Side-chain replacements in a nanobody against a DUF4176 protein

The target is a bacterial DUF4176 domain-containing protein.

Target sequence: MKFLAIGSIVKLKKGEHLLMITSRLPLYNNEGNIGYFEYLACLYPEGFSEKESFFFNHDDIEEILFEGFESSQENDFQKHIEEVLPSIKYPRLTIL

Starting nanobody, numbered sequentially along the chain: QVQLQESGGGLVQPGGSLRLSCAASGSISSINVMGWYRQAPGKQRELVAAIFDDGSTIYADSVKGRFTISRDNAKNTVYLQMNSLKPEDTAVYYCTALSFILNQLYWGQGTQVTVSS

Predicted structure:
Amino acid sequence: MKFLAIGSIVKLKKGEHLLMITSRLPLYNNEGNIGYFEYLACLYPEGFSEKESFFFNHDDIEEILFEGFESSQENDFQKHIEEVLPSIKYPRLTIL
Amino acid sequence: QVQLQESGGGLVQPGGSLRLSCAASGSISSINVMGWYRQAPGKQRELVAAIFDDGSTIYADSVKGRFTISRDNAKNTVYLQMNSLKPEDTAVYYCTALSFILNQLYWGQGTQVTVSS
């Protein structure tokens, strides 16, 4: 799976808002059960808000409107997480 | 912020052994994966081995059975024991640390390993 870069703008299948990706592989504590989502995002164009953040996975995305900048550091990060993700101890969580 | 310092590289004959060390400092409680990449002249950088915070490990096929990654939690140090070294193992070896919560991949400056007669 190729991860989207920081700054990518997406629309979710079950959502009405545009979102901007701010994190990959965020951990989430689901009532004591720690797992991960593939993405964390904020509202676009509103930007970061402590009150509104969105956790989701790649297959929750309906449309990719913009792909963020892929520096060499971003490419290195994406390659590394792709190589280690199959061995991650945390379960992947899903949205309802 | 995480700083990584590698040590243990050098010149060794084929069939010999080396042990690389990587000491982590800074915000080390957030690190989930530590590991080693290597880059030989004219080649792309490749994953050699990684160890997760639960102790599970992964290895590149080219080093399985010869290299062992381990972690000393008390010293915040990861080790790469390299046995049965071959000229093909000649490379700069980079320590890495991955933090899921910081969404960051940290790199050391690298240590040279040369396997030659």
């Amino acid at each position: 799976m190729k991860f989207l870069a920081i700054g990518s703008i997406v629309k979710l299948k079950k959502g009405e808002h545009l979102l901007m990706i701010t994190s990959r592989l965020p951990l989430y504590n689901n009532e004591g059960n720690i797992g991960y989502f593939e993405y964390l995002a904020c509202l676009y164009p509103e930007g970061f808000s402590e009150k509104e953040s969105f956790f989701f996975n790649h297959d929750d995305i309906e449309e990719i409107l913009f792909e963020g900048f892929e520096s060499s550091q971003e490419n290195d990060f994406q390659k590394h997480i792709e190589e280690v993700l199959p061995s991650i101890k945390y379960p992947r969580l899903t949205i309802l | 912020q995480v700083q990584l310092q590698e040590s243990g590289g050098g010149l060794v004959q084929p069939g010999g052994s080396l042990r690389l060390s990587c000491a982590a400092s800074g915000s080390i409680s957030s690190i989930n994966v530590m590991g080693w990449y290597r880059q030989a002249p004219g080649k792309q950088r490749e994953l050699v081995a990684a160890i997760f915070d639960d102790g599970s490990t992964i290895y590149a096929d080219s080093v399985k059975g010869r290299f062992t990654i381990s972690r000393d939690n008390a010293k915040n140090t990861v080790y790469l024991q390299m046995n049965s070294l071959k000229p093909e193992d000649t490379a700069v070896y980079y320590c890495t640390a991955l933090s899921f919560i910081l969404n960051q991949l940290y790199w050391g400056q690298g240590t040279q390993v040369t396997v030659s007669s």

All structures and effects on binding described here are computed, and none has been tested by experiment.

The first variant makes the replacement V33Y in CDR1. The starting design, which serves as the reference, has no reliable placement on the target, so V33 has no assignable partners. The modelled interface deteriorates. The tyrosine variant is also uncertainly placed, leaving no contacts to explain the result.

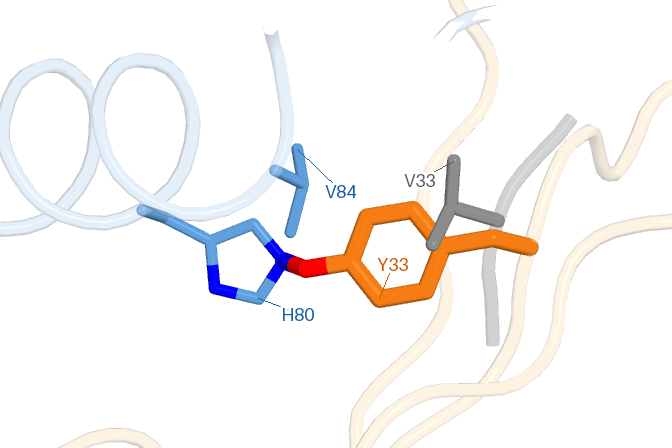
V33Y is shown near target H80 and V84, with the old side chain gray, the new one orange and target residues blue. In every panel, a dashed line is a polar contact in that particular model; the discussion ignores those that don't recur across predictions.

D53V in CDR2 comes together with T96Y at the base of CDR3, again with no dependable contacts for the old residues. This pair makes the modelled interface worse. The pose remains unsettled, and the effect of removing a charge cannot be separated from that of adding a ring.

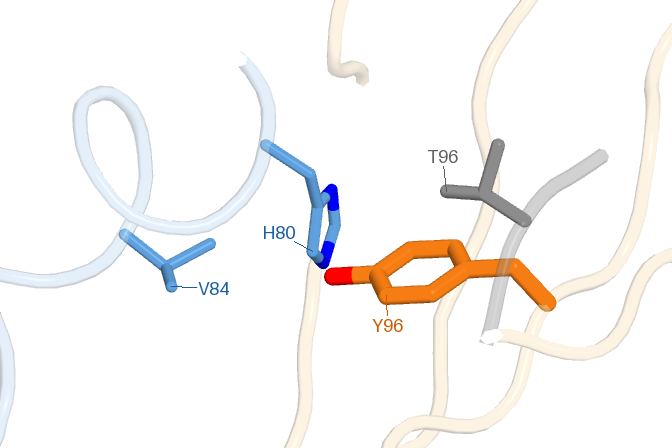
T96Y is shown with target H80 and V84.

N103Q lengthens a CDR3 amide side chain, whose partners are likewise undefined, by one carbon. The modelled interface improves, and this variant becomes the reference. The nanobody now has a well-defined pose, in which Q103 lies against target I6, S23, R24 and F77 and hydrogen-bonds with R24, including its backbone. The extra reach probably lets the amide meet polar partners along this target strand.

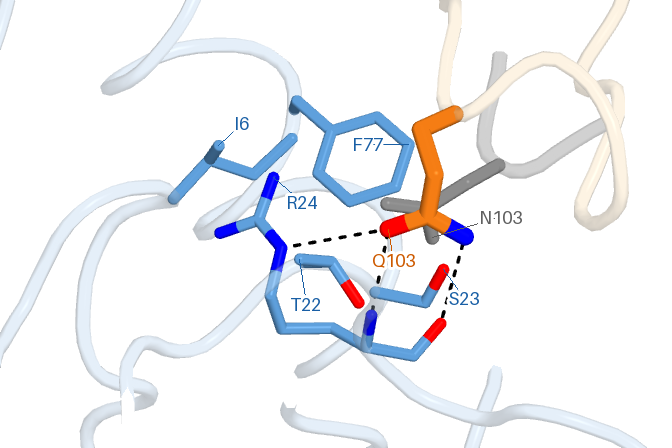
N103Q is shown with target I6, T22, S23, R24 and F77.

T96L enlarges a binder threonine that only grazes target H80. The modelled interface deteriorates sharply, and the pose becomes uncertain. So light a contact does not explain the loss, though a larger side chain may disturb the base of CDR3.

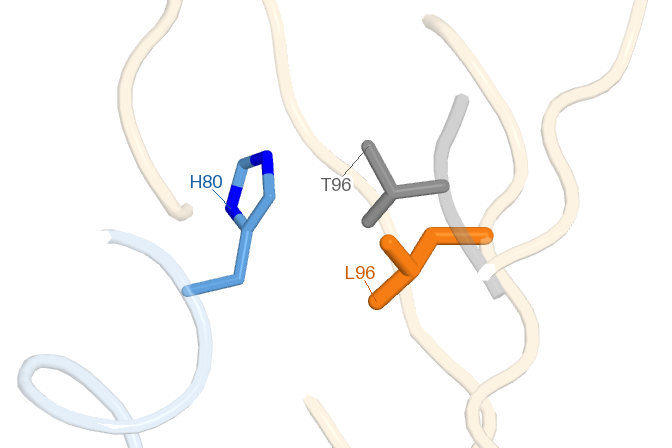
T96L is shown beside target H80.

F100L and L105P change CDR3 in two places. F100 rests on target L25 and I88, while L105 sits against D76, F77 and H80 on a target helix. A large deterioration of the modelled interface follows, with no trustworthy pose. Proline restricts the backbone and could distort the loop, but this variant cannot apportion the loss.

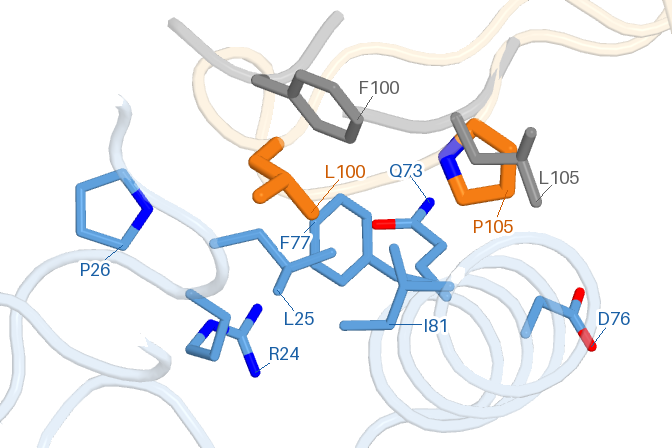
F100L and L105P are overlaid on the earlier design's pose, with target R24, L25, P26, Q73, D76, F77 and I81.

The next variant combines I58K in CDR2 with L105R. I58 touches target V84, and L105 covers target D76, F77 and H80. The modelled interface is far worse, and the placement is no longer dependable. Both replacements put a positive charge where an aliphatic side chain was packed, and either could be costly, even with the acidic target D76 nearby.

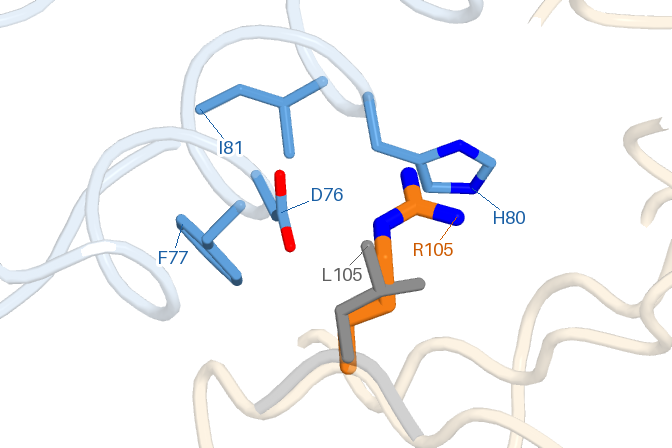
L105R is overlaid on the earlier design's pose, with target D76, F77, H80 and I81.

F100N, on its own, substitutes a small amide for the ring that meets target L25 and I88. The modelled interface deteriorates greatly, and no clear binding mode remains. Those hydrocarbon side chains offer asparagine no hydrogen bonds, which suggests that the position needs a nonpolar residue.

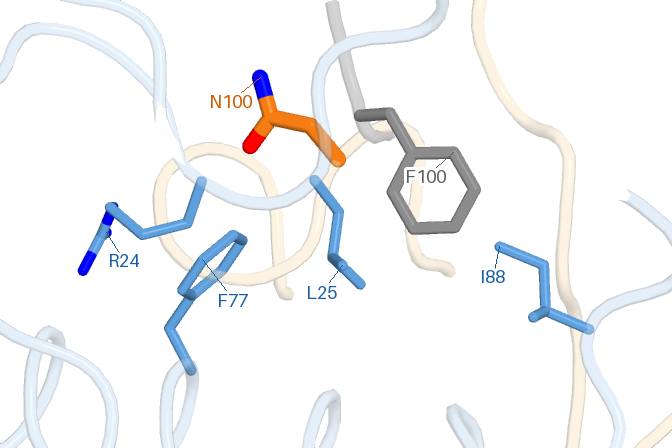
F100N is overlaid on the earlier design's pose, with target R24, L25, F77 and I88.

F52R replaces a CDR2 ring that lies on target V84, S87 and I88, where the helix gives way to a loop. The result is a much poorer modelled interface, without a credible pose. Arginine probably suits this largely nonpolar patch badly, and its charge may also be repelled by nearby target K89.

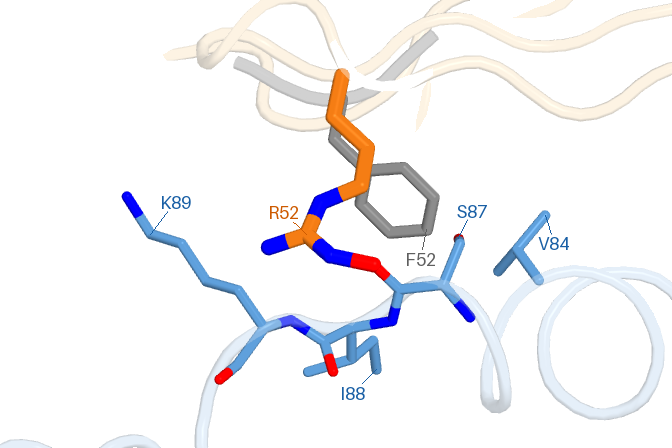
F52R is shown with target V84, S87, I88 and K89.

Q103R and Q104Y alter adjacent CDR3 residues. Q103 holds the hydrogen bonds to target R24 and touches I6, S23 and F77, whereas Q104 only brushes F77. Together they cause a severe deterioration of the modelled interface and leave the pose unresolved. Trading the amide for a positive charge beside a target arginine is a plausible cause, although neither replacement is isolated.

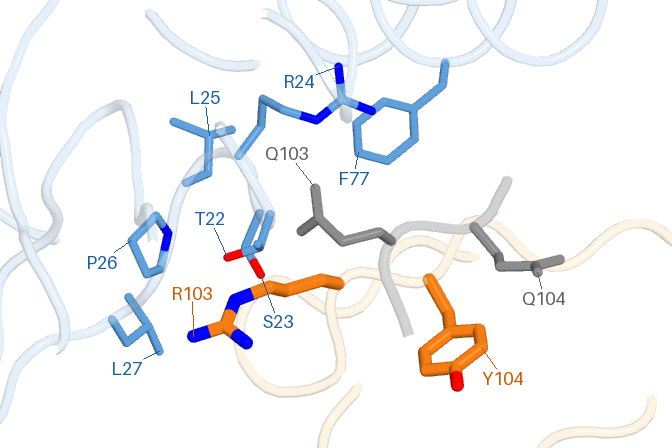
Q103R and Q104Y are shown with target T22, S23, R24, L25, P26, L27 and F77.

L98F swaps in an aromatic ring for the CDR3 leucine nestled among target F77, H80 and I81. The modelled interface deteriorates, and the placement becomes doubtful. Since both side chains are hydrophobic, shape is the likelier problem: a rigid ring may not fit where leucine does.

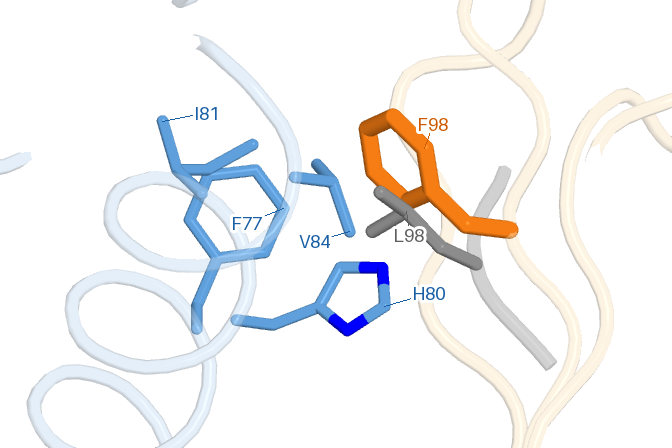
L98F is shown with target F77, H80, I81 and V84.

L98Y is paired with Q103Y, changing both the leucine against target F77, H80 and I81 and the glutamine bonded to target R24. Here the modelled interface worsens greatly, and the model cannot settle on a pose. Crowding at position 98 would agree with the phenylalanine result, and losing the amide at 103 may add to it.

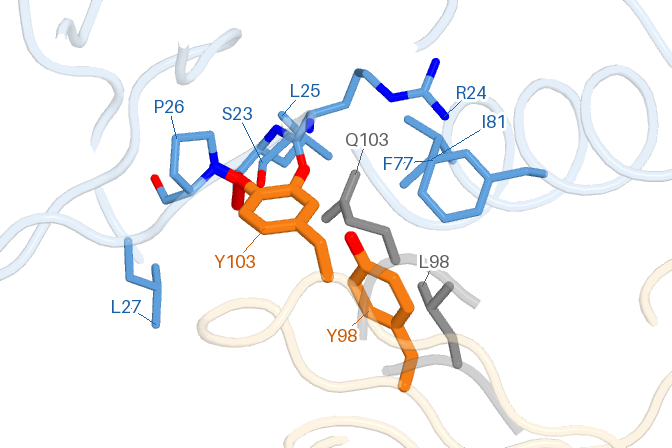
Q103Y and L98Y are shown with target S23, R24, L25, P26, L27, F77 and I81.

F100L returns alongside L105F, exchanging the ring on target L25 and I88 for leucine, and the leucine on target D76, F77 and H80 for a ring. The modelled interface deteriorates steeply, with no reliable pose. Phenylalanine may be too bulky against the helix, but the two effects are confounded. The reference still carries only N103Q.

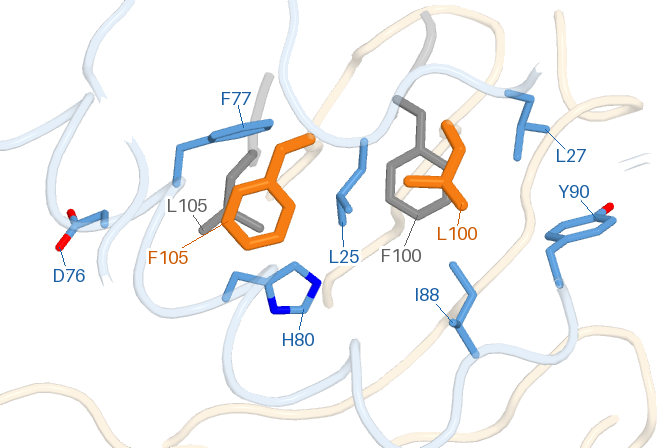
F100L and L105F are shown with target L25, L27, D76, F77, H80, I88 and Y90.

S56N in CDR2 and Q104F in CDR3 replace residues that make only glancing contact, with target S87 and F77 respectively. The modelled interface improves, and both replacements enter the reference. N56 hydrogen-bonds to the backbone of target S87, while F104 leans on target Q73. The longer polar side chain and the broad ring each appear to make use of an edge of the site, though their separate contributions are unknown.

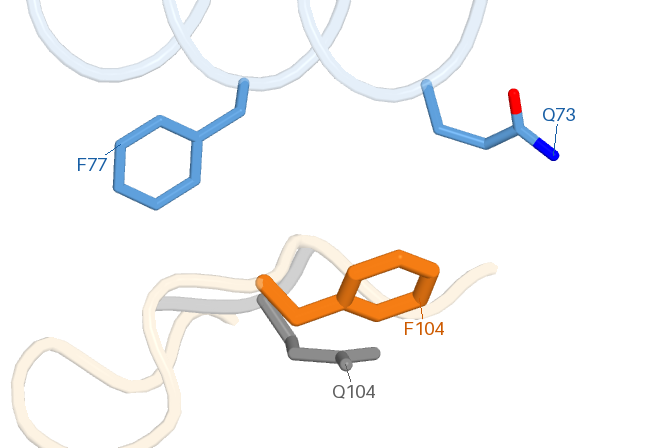
Q104F is shown with target Q73 and F77.

F52L and D54A both shrink CDR2 side chains. F52 contacts target V84, S87 and I88, and D54 lies against target K89, forming a salt bridge. The pair yields a better modelled interface and is carried forward. L52 keeps target S87 and I88 but loses V84. A54 still touches K89 without the salt bridge, and binder N56 now meets that lysine too. Smaller side chains may let the loop settle differently, but the contacts do not clearly explain the gain, and neither replacement can take the credit alone.

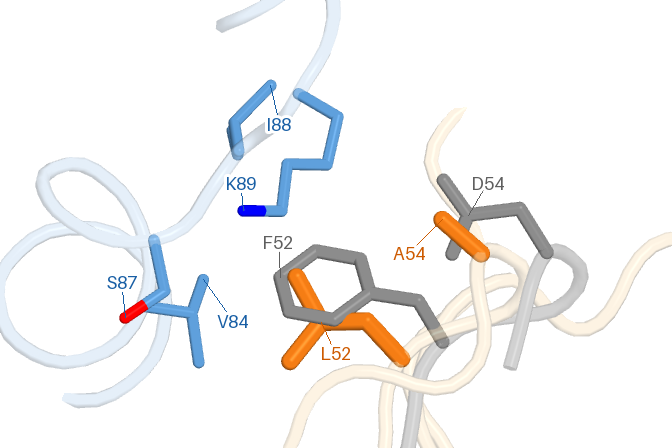
F52L and D54A are shown with target V84, S87, I88 and K89.

F100L is now made by itself, in a reference where F100 touches target L25 and L27. The modelled interface improves greatly, and the leucine is kept. L100 contacts only L25, so the benefit probably comes from an easier fit that retains nonpolar character. This points to the position 105 replacements as the trouble in the earlier F100L pairs, although the rest of the binder has changed since then.

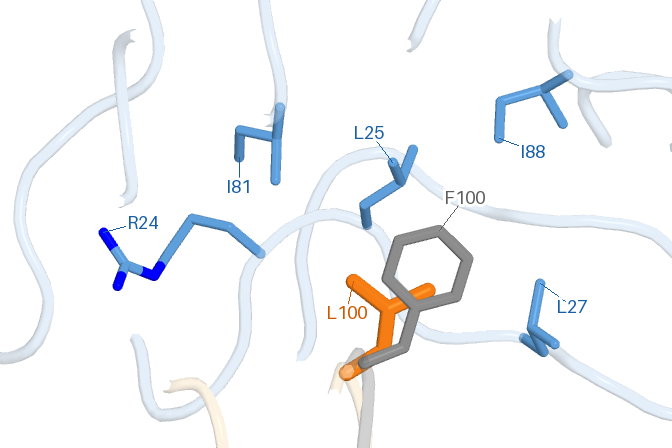
F100L is shown with target R24, L25, L27, I81 and I88.

F104M and L105S replace the ring on target Q73 and the leucine that now lies against target D76 and H80. The modelled interface deteriorates heavily, and the pose loses its definition, so neither is kept. Serine would cover much less of the helix and methionine lacks the flat ring, so either could contribute.

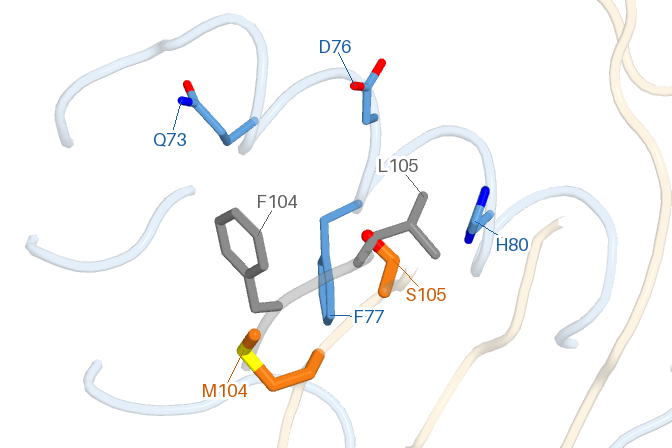
L105S and F104M are shown with target Q73, D76, F77 and H80.

The best design overall carries F52L, D54A, S56N, F100L, N103Q and Q104F. Its modelled interface is far better than that of the start, and its pose is predicted with confidence.

Final nanobody: QVQLQESGGGLVQPGGSLRLSCAASGSISSINVMGWYRQAPGKQRELVAAILDAGNTIYADSVKGRFTISRDNAKNTVYLQMNSLKPEDTAVYYCTALSLILQFLYWGQGTQVTVSS

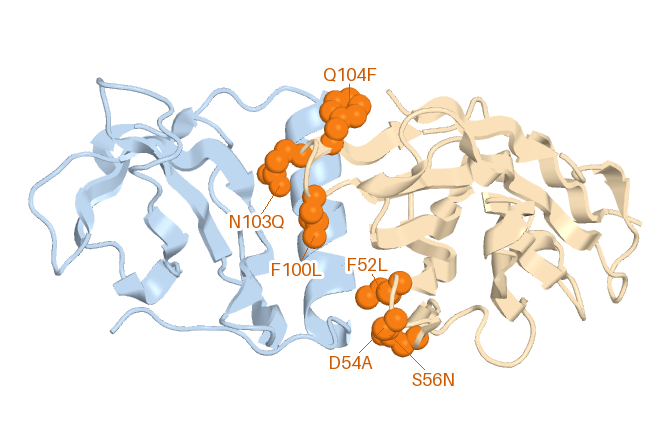
The whole final complex is shown with the target pale blue, the binder pale orange and the side chains that differ from the start as orange spheres.

Against this target, the predictions favor a binder that covers the helical face from Q73 to S87 and reaches the strand and loops beside it. In CDR3, they favor glutamine at 103 to hydrogen-bond with target R24, and leucines at 98, against target F77, H80 and I81, and at 100, against target L25. Leucine at 105 covers target D76 and H80, and every variant replacing it fares far worse, though always with a second replacement. Phenylalanine at 104 adds contact with target Q73.

In CDR2, the predictions favor leucine at 52 against target S87 and I88, alanine at 54 beside target K89, and asparagine at 56 to bond with the S87 backbone, each supported only as part of a pair. A salt bridge to K89 appears dispensable. Binder V33 and I58 supply aliphatic contact with target V84. The framework contributes as well, although its contacts here are not probed by replacement: Y37 hydrogen-bonds to target H80 and E83, R45 forms a salt bridge with target D76, L47 meets target E83, and W107 rests on target D76.

The predictions disfavor rings at binder positions 33 and 98, larger residues at 96, a small polar side chain at 100 and a positive charge at 52. On the weaker evidence of paired replacements, they also disfavor positive charges at 58, 103 and 105. Across the nonpolar patches, they generally favor moderately sized aliphatic side chains, with amides placed where the target backbone offers a hydrogen bond.